The target was a DUF3791 domain-containing protein from Prevotellaceae.

Target sequence: MQLKILKAENMDLTHNIIEYVNCCVGAFANRFKLSLADSYAYLRRFKGIDFLVACYAAEHTLSIEDAVEDIAILCQKNGGRLGC

Starting nanobody, numbered sequentially: DVQLVESGGGLVQAGGSLRLSCAASGFTFSDHAMYWGRQAPGKGREWVSGILDGGSIKAYASSVKGRFTISRDNAKNTLYLQMNNLKPEDTALYYCARLVYPGDIFIGFYWGQGTQVTVSS

Modelled complex:
């Protein structure tokens, strides 16, 4: 399953942020052994995607692994639970 | 019908200050992270700042950090950008935005019309 990015009508910036979110959703899926769809749904529900976009300046300068750890922690604080 | 309406732009001399507002309607503002972007003449749009729904988590582009402050008032459905020590390089059309999820696995942005900020030297 492929995460599809909506084309921003008048923003090159939104393309870069959307591609970054794509990378993080995929890396999160791999890290926690989820399908891409389940990773997206979890990160959307527990505000992980909101965090990545709001904190874009800081998060995109980190390794993808570090960004994935940050959103895992944030989502757990928002009530998210992953299997152990 | 979602609306984002920016205001507070204008002409200001370098070193001056402006406060931008973004009035939001048509959605539950307090449930959404909010963003500022800007577009200078002849350039692409630049991400400026973001703030999560609770208002405590904020981030800034390096070019504005220490000079700009993002905030929100969830009771008034309003996003703010306090801009201090303005420079000619800050001259741009400033937009607020909300992240949207138009499908189950798609993301996008809803942008306002923008407010012009012009900084003279």
């Amino acid at each position: 399953m492929q995460l599809k990015i909506l084309k921003a009508e008048n923003m090159d910036l939104t393309h870069n942020i959307i591609e970054y979110v794509n990378c993080c959703v995929g890396a999160f899926a791999n890290r926690f052994k989820l399908s891409l769809a389940d990773s997206y749904a979890y990160l959307r529900r527990f505000k992980g995607i909101d965090f990545l976009v709001a904190c874009y300046a800081a998060e995109h300068t980190l390794s993808i692994e570090d960004a994935v750890e940050d959103i895992a922690i944030l989502c757990q604080k928002n009530g998210g639970r992953l299997g152990c | 019908d979602v609306q984002l309406v920016e205001s507070g732009g204008g002409l200001v001399q370098a070193g001056g200050s402006l406060r931008l507002s973004c009035a939001a309607s048509g959605f539950t503002f307090s449930d959404h992270a909010m963003y500022w972007g800007r577009q200078a003449p002849g350039k692409g749009r630049e991400w400026v700042s973001g703030i999560l729904d609770g208002g405590s988590i904020k981030a800034y582009a390096s070019s504005v950090k220490g000079r700009f402050t993002i905030s929100r008032d969830n009771a008034k459905n309003t996003l703010y950008l306090q801009m201090n020590n303005l420079k000619p390089e800050d001259t741009a059309l400033y937009y607020c935005a909300r992240l949207v999820y138009p499908g189950d696995i798609f993301i996008g942005f809803y942008w306002g019309q923008g407010t012009q900020v012009t900084v003279s030297s």

All structures and binding effects described here were computed rather than measured.

## Round 1

With I51->L/Y101->M/I107->L, the starting nanobody was predicted to hold the target far more weakly. Binder Y101 had lain against target Y40, R44 and I49 and hydrogen-bonded to D50. Binder I107 had met target I18 and V21, while binder I51 was peripheral. The variant could not be placed reliably, and no single swap could be blamed.

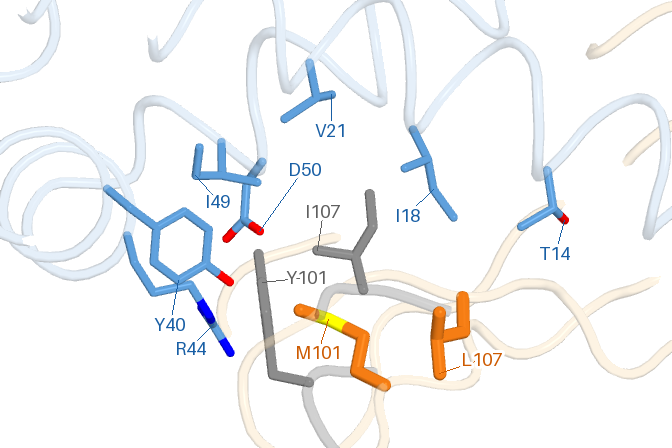
I107->L/Y101->M near target I18, V21, Y40 and D50, with old side chains gray, new ones orange and target residues blue. Throughout, dashed lines are the polar contacts of just the one model drawn; the discussion ignores those that don't recur across predictions.

## Round 2

The I107->V/F109->L mutant was expected to bind much like the incumbent, still the starting design, and was set aside. Binder V107 kept target I18 and exchanged V21 for L3. Binder L109 kept target T14 but left V53. Smaller hydrophobic side chains seemed tolerable here.

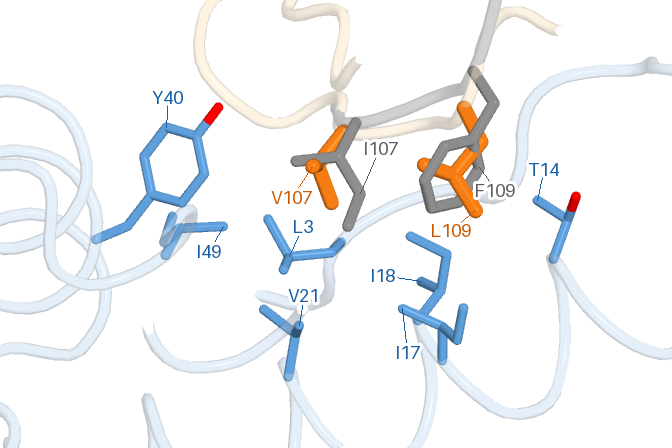
I107->V/F109->L among target L3, T14, I18 and V21.

## Round 3

Against the target, the F106->E form performed on a par with the incumbent in the model and was not kept. Packing against target K4 disappeared, but the hydrogen bond to target Y40 survived, presumably because it used the binder's backbone.

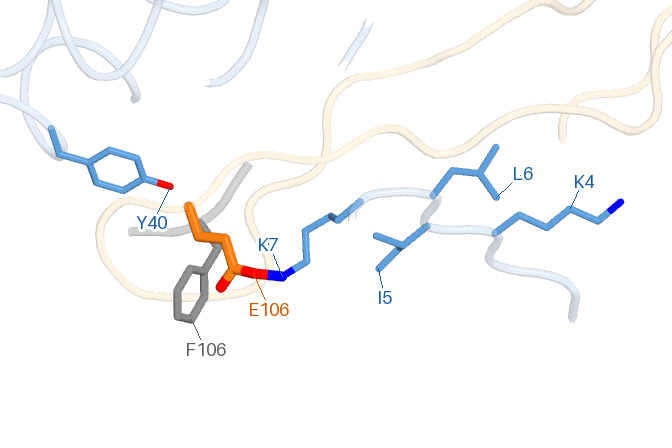
F106->E beside target K4 and Y40.

## Round 4

The D53->Y/L99->Y variant showed far weaker predicted binding than the incumbent. Binder D53 had formed a salt bridge with target K47, and binder L99 had rested on target D50 and V53. Lost charge or added bulk could have been responsible, but no dependable pose emerged.

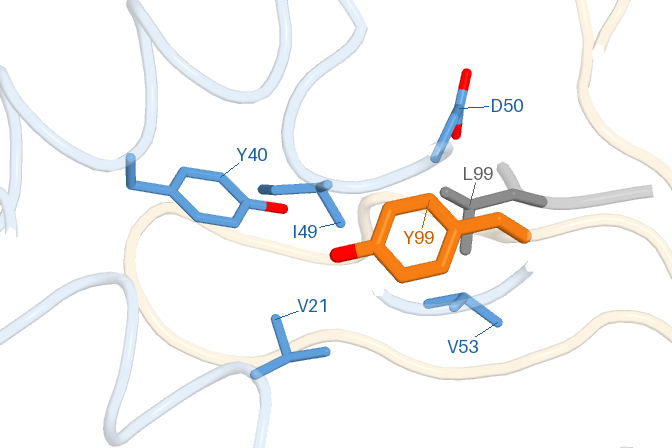
L99->Y near target I49, D50 and V53.

## Round 5

As a variant of the incumbent, G50->E/D53->K/F109->I was computed to be a far weaker binder. Binder G50 had grazed target A54, and binder F109 had covered target T14 and V53. The new geometry was uncertain, though glutamate may have crowded the interface and lysine may have repelled target K47.

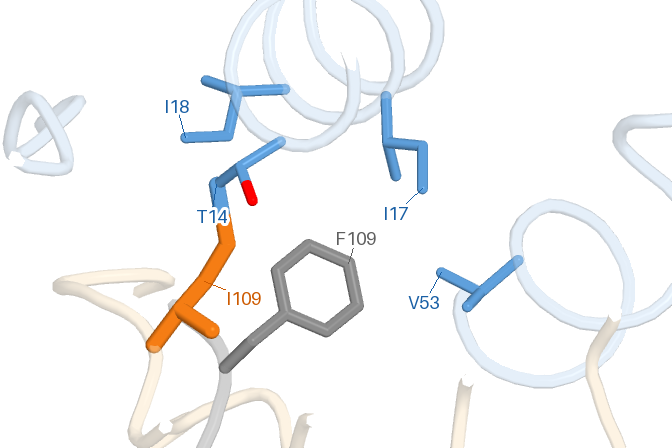
F109->I near target T14, I17 and V53.

## Round 6

Adopting Y35->Q/A59->V was predicted to loosen the hold on the target. Binder Y35 had hydrogen-bonded to the backbone of target D50 while covering V53 and A54, and binder A59 had touched target C55. Losing the ring was a plausible cost, but the swaps were not separated and the complex was poorly defined.

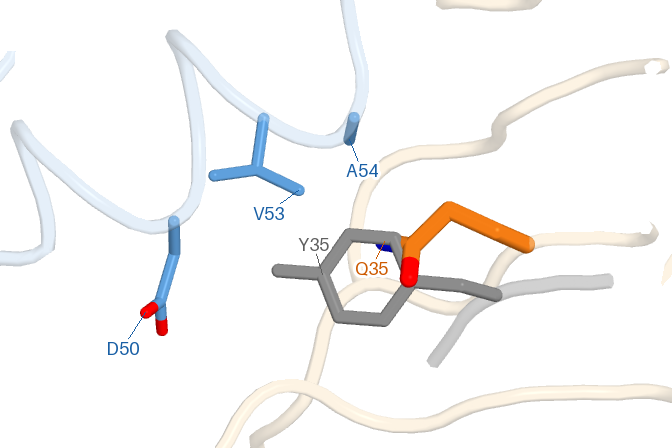
Y35->Q beside target D50, V53 and A54.

## Round 7

The A33->S mutant was expected to bind about as avidly as the incumbent, which stayed. In CDR1, serine preserved the contact with target D50 and added a hydrogen bond to it, while the pose shifted. The extra bond brought no evident benefit.

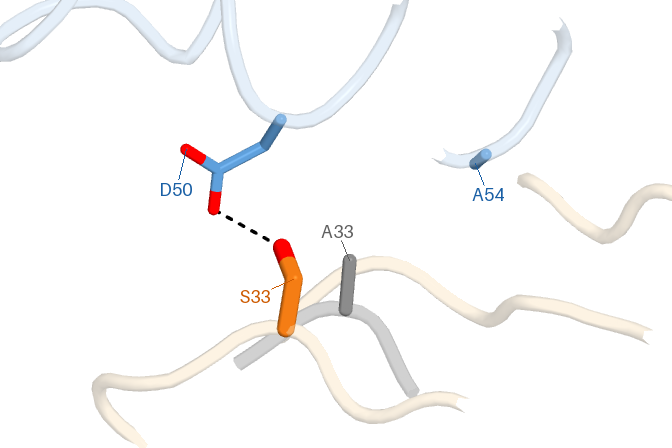
A33->S near target D50 and A54.

## Round 8

The G50->K/Y101->W form performed far worse than the incumbent in the calculation. Both swaps added bulk, the first near target A54 and the second where tyrosine had bonded to target D50. Without a credible pose, their effects could not be distinguished.

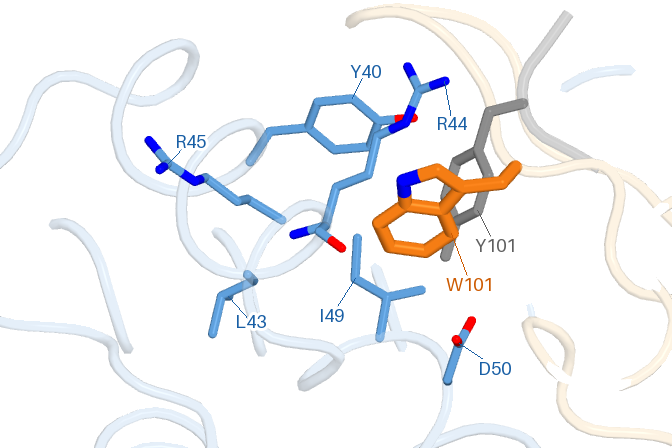
Y101->W, laid onto the earlier design's pose, near target Y40, R44, I49 and D50.

## Round 9

The G54->D/I105->V/F109->L variant showed stronger predicted binding and became the incumbent. Binder L109 lay against target T14 and I17 instead of T14 and V53, and the binder's framework W47 gained a hydrogen bond to the backbone of target V53. Binder V105 only brushed target Y40, and binder D54 had no steady partner. The gain belonged to the combination, since F109->L had brought none in different company in round 2.

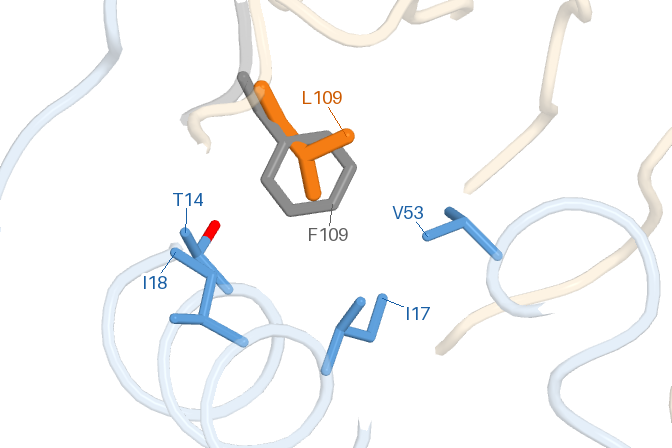
F109->L among target T14, I17, I18 and V53.

## Round 10

As a variant of the new incumbent, Y101->W was modelled as about equally effective and was not retained. Tryptophan kept target R44 and I49 and added Y40, but lost the hydrogen bond to D50, perhaps an even trade. This tolerance cast suspicion on G50->K in round 8, although the background differed.

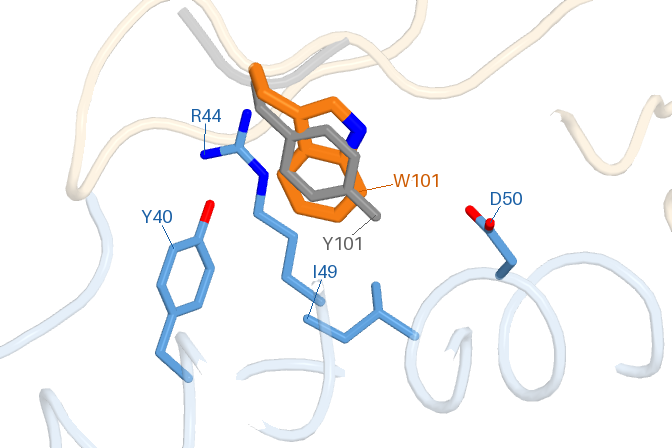
Y101->W beside target Y40, R44, I49 and D50.

## Round 11

With L109->Y, the target was predicted to be held far more weakly. Leucine had fitted against target T14 and I17, whereas the variant found no convincing placement. Because phenylalanine had been accommodated here, the likely difficulty was tyrosine's hydroxyl, which adds length and is costly to bury unpaired.

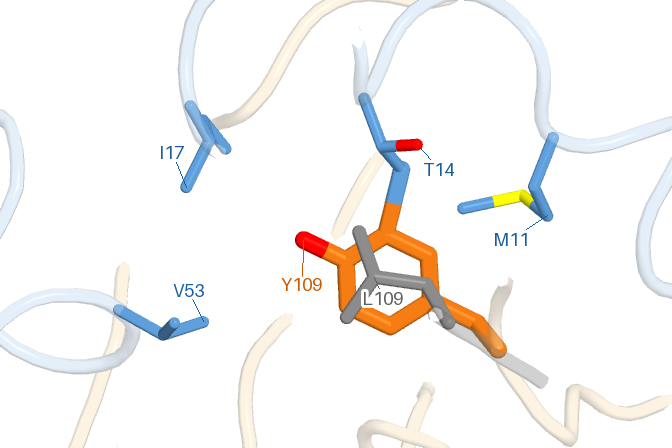
L109->Y near target M11, T14, I17 and V53.

## Round 12

The P102->D mutant was expected to bind more avidly than the incumbent and replaced it. Neither residue made steady contact with the target, so direct contacts did not explain the gain. Nearby, binder D104 gained target A41 and R44, binder F106 gained target I17, and binder I107 left target V21 and Y40. Replacing the rigid proline may have let CDR3 settle differently.

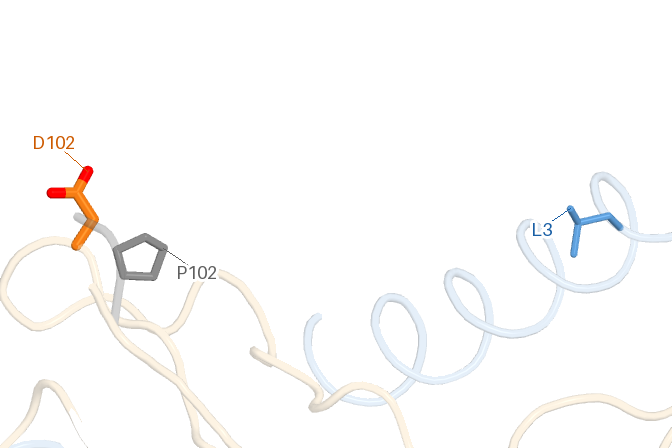
P102->D with target L3.

## Round 13

Against the target, the G50->M/D53->S form was computed to perform far worse than the incumbent. Methionine pressed on target D50 and A54, while serine gave up the salt bridge to target K47. Binder W47 lost its hold on target V53 and Y56, and new polar contacts elsewhere apparently did not compensate.

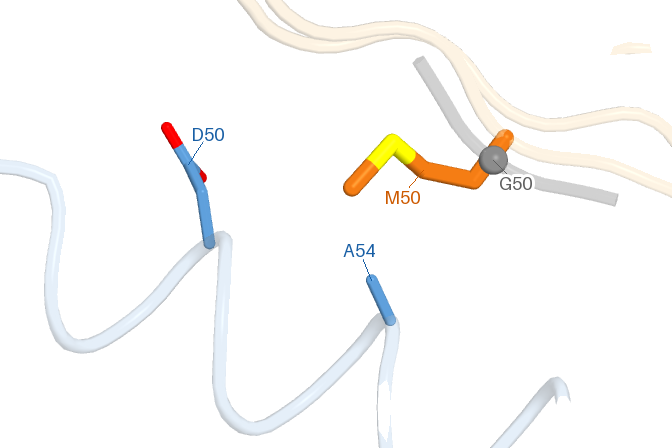
G50->M beside target D50 and A54.

## Round 14

The G50->V variant showed far weaker predicted binding than the incumbent. Valine made fuller contact with target A54, but binder W47 again lost target V53 and Y56, and binder A59 left target C55. A side chain at this CDR2 position seemed to prop the surfaces apart.

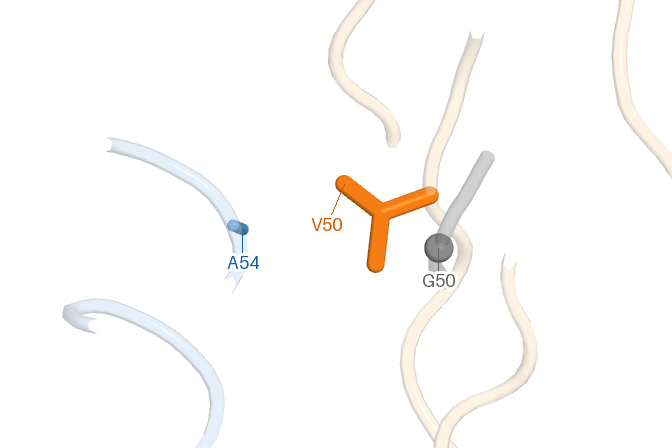
G50->V beside target A54.

## Round 15

As a variant of the incumbent, G50->M alone was modelled as a weaker binder. Methionine reached target D50 and A54, but the same binder W47 contacts vanished, and binder I57 left target F51. The penalty was milder than in round 13, suggesting that removing binder D53 had carried its own cost.

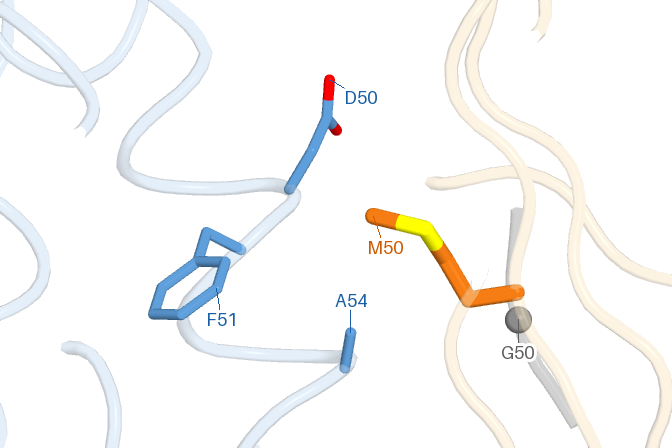
G50->M near target D50, F51 and A54.

## Round 16

Adopting V105->Y was predicted to leave the target held about as tightly, so valine stayed. Both side chains leaned on target Y40, which binder F106 now also packed against. The larger ring appeared to fit without being needed.

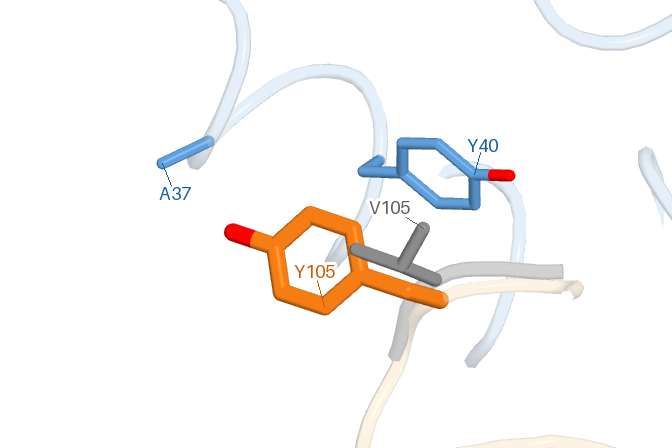
V105->Y beside target A37 and Y40.

## Round 17

The I57->V/F106->L mutant was expected to bind more avidly and became the incumbent. Binder V57 still met target F51. Binder L106 kept target I18, V21 and the backbone bond to Y40 but relinquished I17, I49 and V53, while binder L109 picked up target I17. The smaller residues may have seated better, though neither swap was tested alone.

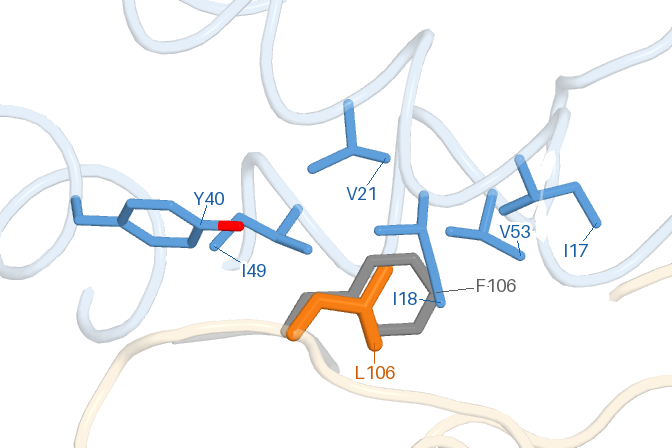
F106->L among target I17, I18, V21 and Y40.

## Round 18

The L99->Y/G108->R form performed far worse than the incumbent in the model. Tyrosine added a hydrogen bond to target D50, and arginine merely skimmed target I18. Binder Y35 and W47, however, both lost their bonds to the target backbone. Bulk from either swap may have displaced them.

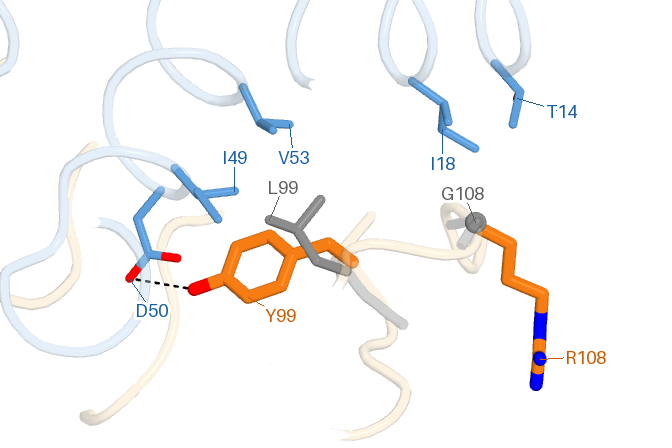
L99->Y/G108->R near target T14, I18, D50 and V53.

## Round 19

The A33->S variant showed predicted binding on a par with the incumbent and was not adopted. As in round 7, serine added a hydrogen bond to target D50, which perhaps only repaid the cost of stripping water from both partners.

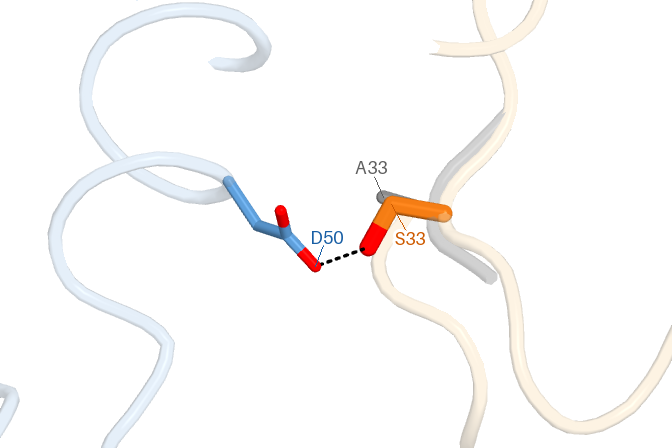
A33->S beside target D50.

## What the target favored

The best design came from round 17 and carried G54->D/I57->V/P102->D/I105->V/F106->L/F109->L. It was predicted to bind far better than the start, with a confidently modelled interface.

Final sequence: DVQLVESGGGLVQAGGSLRLSCAASGFTFSDHAMYWGRQAPGKGREWVSGILDDGSVKAYASSVKGRFTISRDNAKNTLYLQMNNLKPEDTALYYCARLVYDGDVLIGLYWGQGTQVTVSS

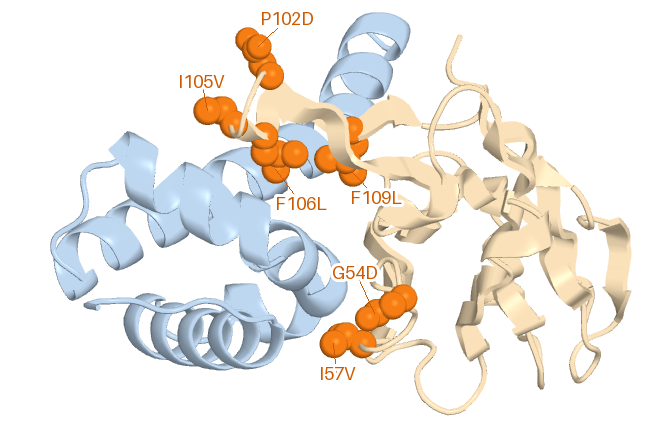
The final complex, with the target pale blue, the binder pale orange and side chains that differ from the start as orange spheres.

The predictions favored keeping binder Y35 and W47, aromatic residues that covered the helical surface around target A54 and hydrogen-bonded to the backbone of D50 and V53. Modest aliphatic side chains suited the surrounding positions: binder V57 on target F51, binder L99 on target D50 and V53, binder L106 on target I18 and V21, and binder L109 on target T14 and I17.

Acidic residues suited the approach to target K47, which formed salt bridges with both binder D53 and D54 in the final model. Binder position 101 accepted tyrosine or tryptophan against target R44 and I49, and aspartate was preferred to proline at binder position 102.

The predictions argued most consistently against replacing binder G50. They also disfavored tyrosine at binder position 109 and, on the evidence of combined swaps only, tyrosine at 99 or the loss of D53. New contacts did not pay when they came at the expense of the hydrogen bonds to the target backbone.